Engineer: The target is the KH type-2 domain of small ribosomal subunit protein uS3 from Salinispora tropica: IRRMMSKGLERAGISKVDIERTRDRVRVDIHTARPGIVIGRKGAEADRIRGKLEKLTGKQVQLNIIEVK

The starting nanobody, numbered sequentially, is: QVQLVESGGGLVQAGGSLRLACIASGRTSSLKTMAWFRQAPGKEREFVAAIFLGLGINYYGESVKGRFTISRDNAKNTVYLQMNRLKPEDTAVYFCAALREYTDGVHRPGAVDFWGQGTQVTVSS

Structure prediction before any mutation:
């Protein structure tokens, strides 16, 4: 998961990625200085990221985008 | 036309918790994003958090970093803001907001299509 975040989103200024897993669900917190890049137009980038994470983990993903300085 | 009604505000001691609720009514099927903003006296309205309905994506502003959680009740048109570890600087009128689109500009008040009346949150030291 962390490698995928690093590779695909270098321009987003991601400072931290927190991952919390349960049996059925994964919560992924993306800490970014540039939330607009992570969200994308009409949320398309964030939706794409969430979809890739669901495919990779086989679990439901709650994606949280957290703005940092 | 959409109406937003906030509840759950009040007075709480520093370190405490409150849960705000926002109930949307009217033509709510067009709503894609709901959000919370806040406005302290003498300051501009500040983005707090947003939920992109149907996408499973939440967005949090810098100032609330890990202390606030936005959520929704899927069976109702209700969005919650759980506020933990409250600080005196969280004192503000909290406004519910709704948008007809998903947008990376949700943090800007000008992107909001509908506003609630606001609910006062006061955090004492």
């Amino acid at each position: 998961i962390r490698r995928m975040m690093s590779k695909g989103l270098e321009r987003a200024g991601i400072s931290k990625v927190d991952i919390e897993r349960t049996r059925d669900r994964v919560r992924v917190d993306i800490h970014t200085a540039r939330p607009g890049i992570v969200i994308g137009r009409k949320g398309a980038e964030a939706d794409r990221i969430r979809g890739k994470l669901e495919k990779l983990t086989g679990k439901q993903v709650q994606l949280n985008i957290i703005e940092v300085k | 036309q959409v109406q937003l009604v906030e509840s759950g505000g009040g007075l709480v001691q520093a370190g405490g918790s409150l849960r705000l609720a926002c109930i949307a009514s009217g033509r709510t099927s067009s709503l894609k994003t709901m959000a919370w903003f806040r406005q302290a006296p003498g300051k501009e309205r500040e983005f707090v958090a947003a939920i992109f309905l149907g996408l499973g994506i939440n967005y949090y502003g810098e100032s609330v970093k890990g202390r606030f959680t936005i959520s929704r009740d899927n069976a109702k048109n209700t969005v919650y803001l759980q506020m933990n570890r409250l600080k005196p600087e969280d004192t503000a009128v909290y406004f519910c907001a709704a948008l007809r689109e998903y947008t990376d500009g949700v943090h800007r008040p000008g992107a909001v299509d509908f506003w609630g009346q606001g609910t006062q949150v006061t955090v004492s030291s």

Analyst: All structures and binding outcomes here are computed, not measured.

Engineer: The binder's CDR2 residue Phe52 rests against target Ile39. After p.Phe52Trp, how well does it bind?

Analyst: Probably far less well than the start, with no reliable bound structure. The larger ring may not fit beside Ile39.

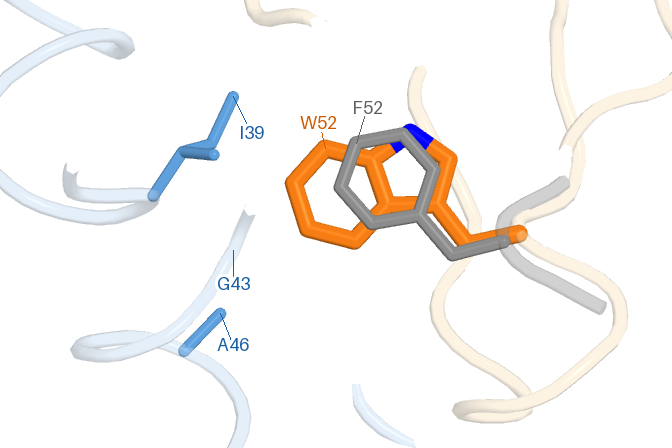
p.Phe52Trp with target Ile39, Gly43 and Ala46; close-ups show old side chains gray, new ones orange and target residues blue. Throughout, dashed lines are the polar contacts of just the one model drawn; the description keeps to bonds found in a majority of the models.

Engineer: Binder Tyr102, in CDR3, lies against target Lys42. Is p.Phe52Thr/p.Tyr102Pro, replacing it and the Ile39 partner, tighter or looser?

Analyst: Much looser, by prediction, and its placement is uncertain. Threonine offers less hydrophobic surface and proline constrains the loop; either could be responsible.

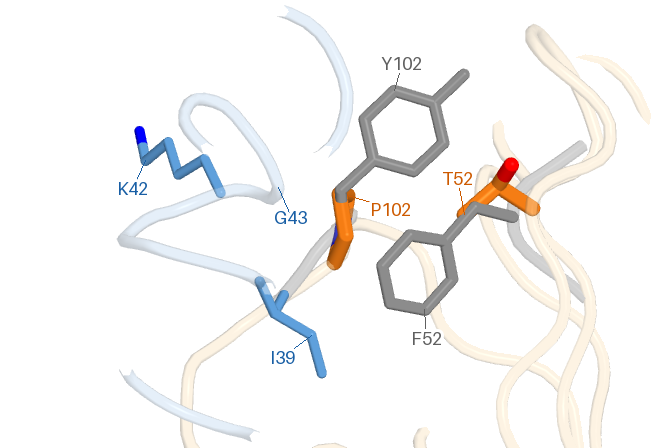
p.Phe52Thr/p.Tyr102Pro laid onto the earlier pose, with target Ile39, Lys42 and Gly43.

Engineer: In CDR2, Leu55 touches target Asp47 and hydrogen-bonds through its backbone to target Arg50. Binder Asn58 pairs backbones with target Leu63 and Ile65. Is the target held less tightly after p.Leu55Tyr/p.Asn58Ser?

Analyst: Yes, far less tightly in the prediction. Without a dependable structure, the two mutations can't be separated.

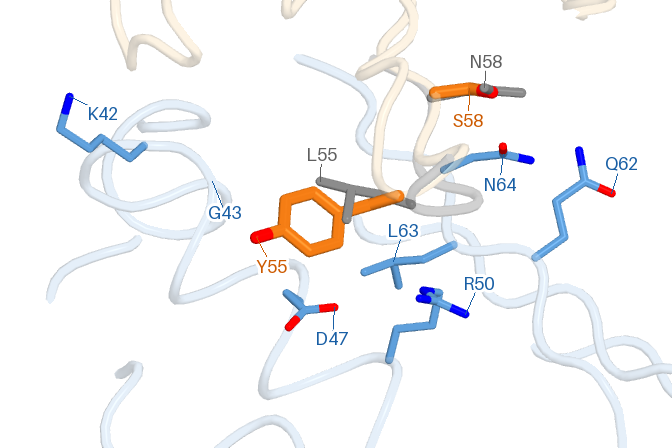
p.Leu55Tyr/p.Asn58Ser with target Asp47, Arg50 and Gln62 to Asn64.

Engineer: Binder Ile57 nestles against target Ala46, Asp47 and Leu63, beside that backbone pairing. How does p.Ile57Lys/p.Asn58Asp affect the favourability of binding?

Analyst: It is predicted to fall sharply, leaving no convincing complex. Putting charge into a largely hydrophobic contact may be costly, though neither mutation is isolated.

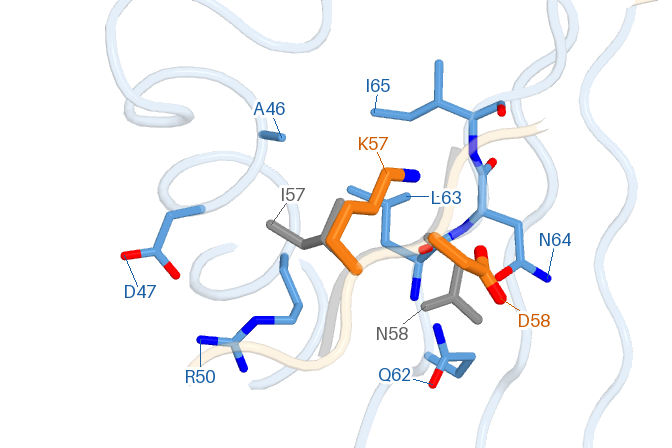
p.Ile57Lys/p.Asn58Asp laid onto the earlier pose, with target Ala46, Asp47 and Leu63.

Engineer: Would p.Asn58Ser/p.Tyr102Glu, changing the backbone pairing residue and the neighbour of target Lys42, improve the binder?

Analyst: Probably not; it looks far worse. Glutamate could in principle attract lysine, but no trustworthy pose emerges to show that.

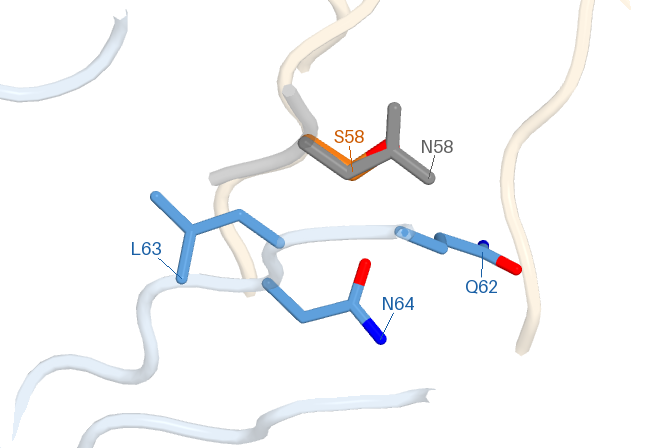
The p.Asn58Ser mutation with target Gln62, Leu63 and Asn64.

Engineer: With only the tyrosine against target Lys42 replaced, does p.Tyr102Arg bind worse?

Analyst: No, it is predicted to bind better and becomes the running best. Binder Arg102 still lies against Lys42, although both are positive, so the contacts don't explain the gain.

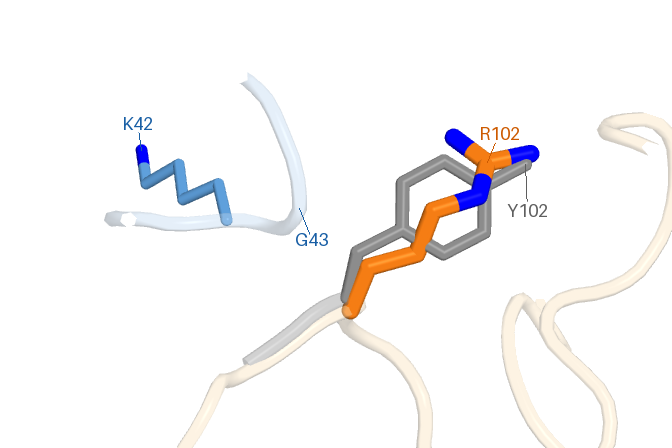
p.Tyr102Arg with target Lys42 and Gly43.

Engineer: Binder Tyr59 covers target Pro35, Ile39 and Ile65 and hydrogen-bonds to Glu67. Binder Leu55 keeps its backbone bond to target Arg50. How does p.Leu55Glu/p.Tyr59Arg bind?

Analyst: Probably far less well than the running best, with no credible pose. Losing the ring over that hydrophobic patch is a plausible cause, though both positions change.

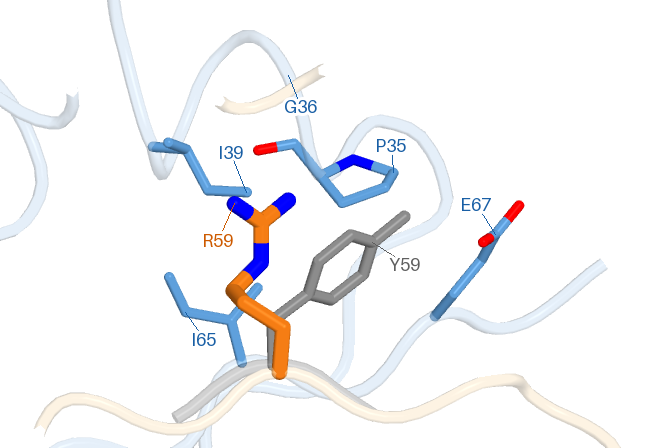
p.Tyr59Arg laid onto the earlier pose, with target Pro35, Ile39, Ile65 and Glu67.

Engineer: Is p.Phe52Tyr/p.Asn58Thr, at the contacts with target Ile39 and the Leu63 strand, tighter or looser?

Analyst: The prediction is much looser, with the binding mode unresolved. The added hydroxyl or the branched threonine might fit poorly.

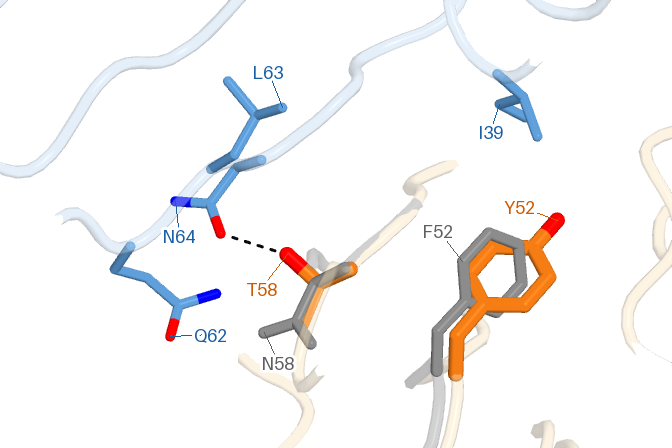
p.Phe52Tyr/p.Asn58Thr with target Ile39 and Gln62 to Asn64.

Engineer: At those same contacts, does p.Phe52Ile/p.Asn58His loosen the hold?

Analyst: Yes, greatly, by prediction, and again no pose is reliable. Isoleucine stays hydrophobic but lacks the flat ring; histidine's share of the loss is unknown.

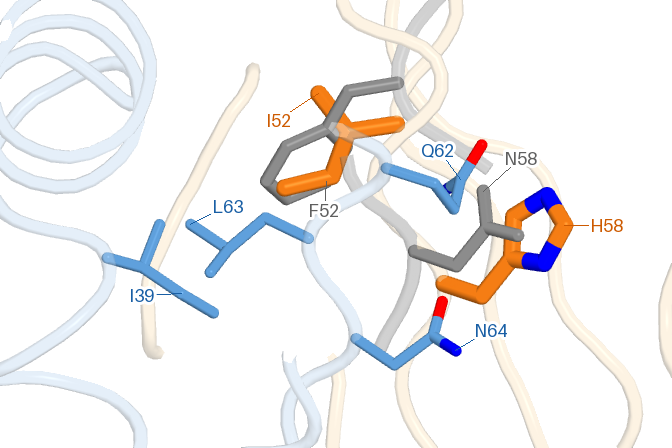
p.Phe52Ile/p.Asn58His with target Ile39 and Gln62 to Asn64.

Engineer: Binder Asn58 holds target Leu63 and Ile65 through its backbone. What does p.Asn58Ser alone do to favourability?

Analyst: The computed favourability drops steeply. Serine keeps those bonds, while binder Gly56 loses its backbone bond to target Leu63. The asparagine side chain may help shape CDR2, and this mutation could account for the earlier losses that include it.

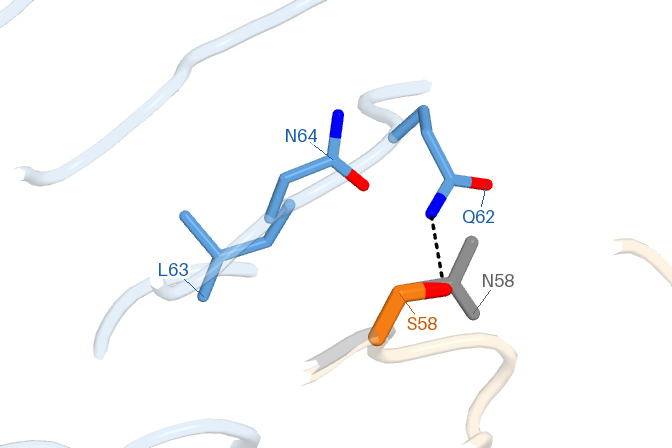
p.Asn58Ser with target Gln62, Leu63 and Asn64.

Engineer: Binder Thr103, in CDR3, only grazes target Ile39 and Lys42, while Leu55 bonds to target Arg50. Would p.Leu55Trp/p.Thr103Trp help?

Analyst: Probably not; it looks worse. Binder Trp55 keeps that bond and reaches target Asp47, Trp103 covers target Gly36 and Ile39, and binder Glu101 gains a salt bridge to target Lys42. But binder Asp104 loses Gly36 and Ile39, so the added bulk may displace a useful contact.

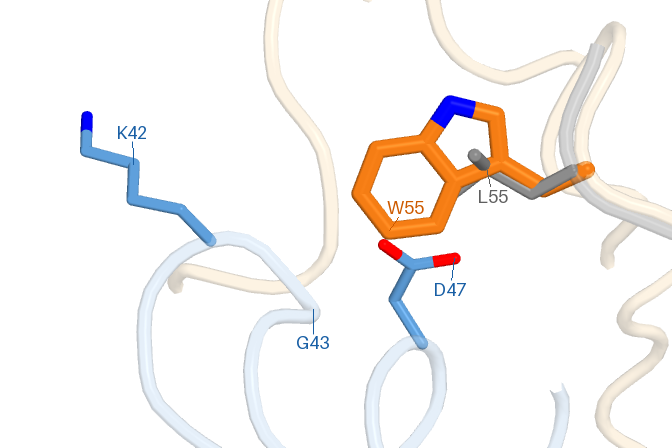
The p.Leu55Trp mutation with target Lys42, Gly43 and Asp47.

Engineer: Does p.Asn58Ala, in the backbone pairing with target Leu63 and Ile65, bind worse?

Analyst: Yes, it is predicted to be worse. That pairing survives, but binder Gly56 loses its bond to target Leu63, and binder Asp104 leaves target Gly36 and Ile39. Again, asparagine may support the binder's shape.

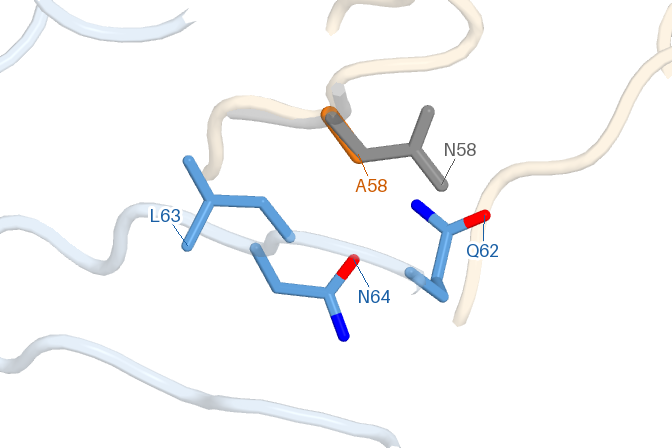
p.Asn58Ala with target Gln62, Leu63 and Asn64.

Engineer: The backbone of binder Gly56 bonds to target Gln62 and Leu63, and that of Leu55 to target Arg50. How well does p.Leu55Glu/p.Gly56Arg bind?

Analyst: Probably better, making it the running best, with Arg102 retained. The backbone bonds remain. Binder Arg56 forms a salt bridge with target Glu54, lies along Gln60 and Gln62, and bonds to the Val61 backbone. Binder Glu55 bridges to target Arg50, and Asp104 adds target Gly40. These gains seem to outweigh the like charges of Glu55 near target Asp47 and Arg56 near Arg50.

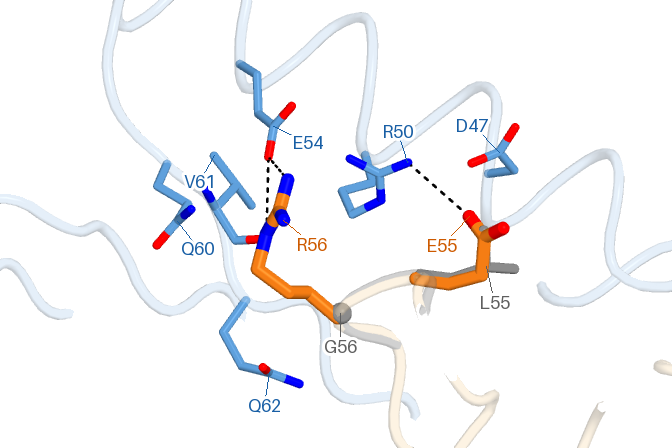
p.Leu55Glu/p.Gly56Arg with target Asp47, Arg50, Glu54 and Gln60 to Gln62.

Engineer: Binder Asn58 still pairs with target Leu63 and Ile65. On this running best, is p.Asn58Ser tighter or looser?

Analyst: Far looser in the prediction. Serine keeps the pairing and even adds a hydrogen bond to target Gln62. The contacts don't explain the loss, which suggests the earlier broken Gly56 bond isn't the whole story.

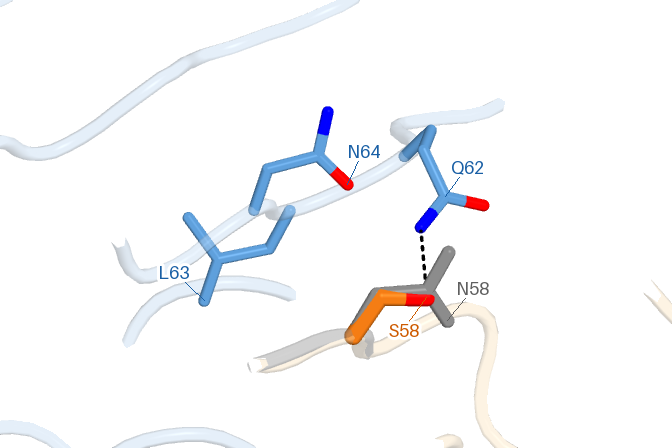
p.Asn58Ser with target Gln62, Leu63 and Asn64.

Engineer: Binder Leu31, in CDR1, has no steady target contact, and Glu55 bridges to target Arg50 near Asp47. Does p.Leu31Ile/p.Glu55Leu weaken binding?

Analyst: No, predicted binding tightens, and this becomes the running best. Binder Ile31 makes no steady contact either. Leu55 keeps the backbone bond to Arg50, shedding both the salt bridge and the repulsion, while binder Tyr60 leaves target Ile66. Relief from Asp47 may help, but neither mutation is isolated. The bridge appears dispensable, which points to Arg56 for the earlier gain.

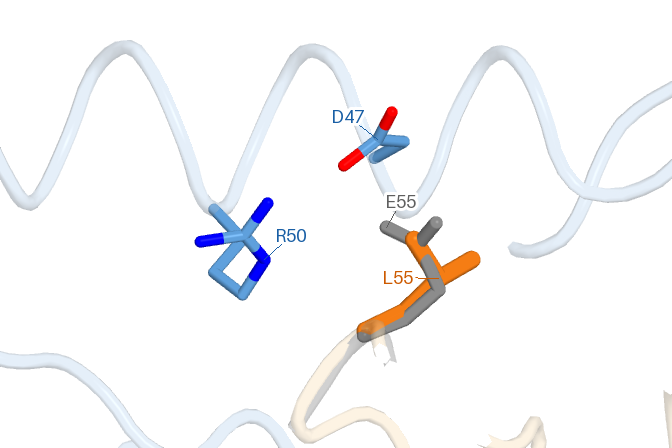
The p.Glu55Leu mutation with target Asp47 and Arg50.

Engineer: Binder Ile57 sits against target Ala46, Asp47 and Leu63. How does p.Ile57Leu affect favourability?

Analyst: It goes down in the prediction. Leucine keeps Ala46 and Leu63 but trades Asp47 for target Ile65, and binder Arg56 loses its bond to target Val61. Shape probably matters here as well as hydrophobicity.

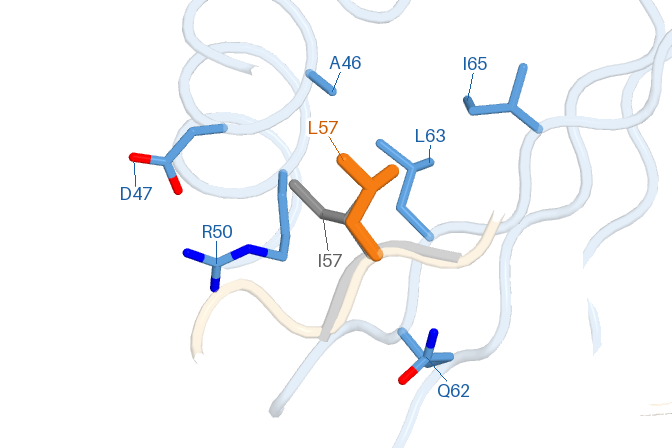
p.Ile57Leu with target Ala46, Asp47, Leu63 and Ile65.

Engineer: Binder Arg102 touches target Lys42, and Asp104 rests on target Gly36, Ile39 and Gly40. Would p.Arg102Asn/p.Asp104Gly be an improvement?

Analyst: Probably not; it looks far worse. Asn102 still meets Lys42, but Gly104 only brushes Ile39 and Gly40. Binder Tyr60 regains target Ile66, while binder Glu62 leaves target Glu67. Lost packing and a more flexible CDR3 may contribute, though the mutations can't be separated.

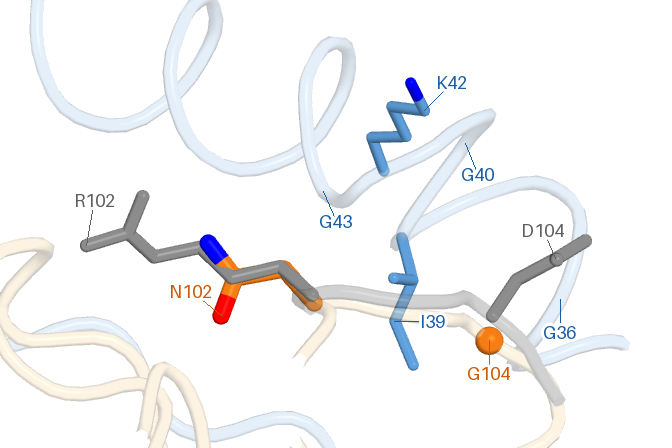
p.Arg102Asn/p.Asp104Gly with target Gly36, Ile39, Gly40 and Lys42.

Engineer: Which design is best overall?

Analyst: The one carrying p.Leu31Ile/p.Gly56Arg/p.Tyr102Arg, predicted to bind far better than the start, with a confidently modelled interface: QVQLVESGGGLVQAGGSLRLACIASGRTSSIKTMAWFRQAPGKEREFVAAIFLGLRINYYGESVKGRFTISRDNAKNTVYLQMNRLKPEDTAVYFCAALRERTDGVHRPGAVDFWGQGTQVTVSS

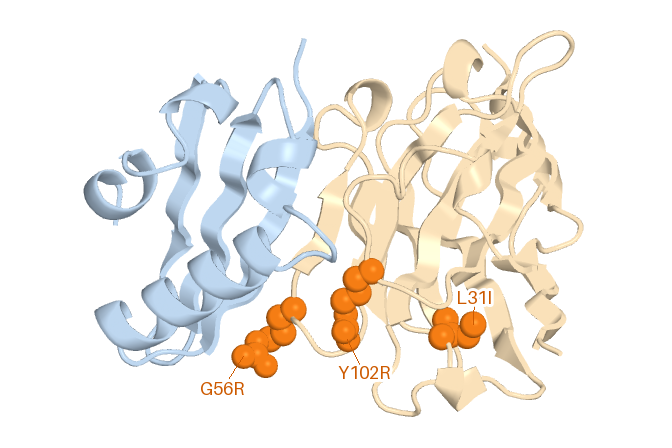
The final complex, with the target pale blue, the binder pale orange and side chains differing from the start as orange spheres.

Engineer: What does this target want from a binder?

Analyst: The predictions favor backbone pairing from binder positions 56, 58 and 60 along the target strand from Leu63 to Glu67. They favor asparagine at 58, even though its contacts run through the backbone. Around that pairing, binder Ile57 fits against target Ala46 and Leu63, while the rings of Phe52 and Tyr59 cover target Ile39. Arginine suits position 56, reaching target Glu54, and leucine suffices at 55. In CDR3, they favor Arg102 beside target Lys42 and keeping Asp104 against target Gly36, Ile39 and Gly40.

They disfavor tryptophan at 52, serine or alanine at 58, and leucine at 57. With less certainty, because the mutations come in pairs, they also argue against charge at 57 or 59, bulk at 103 and glycine at 104.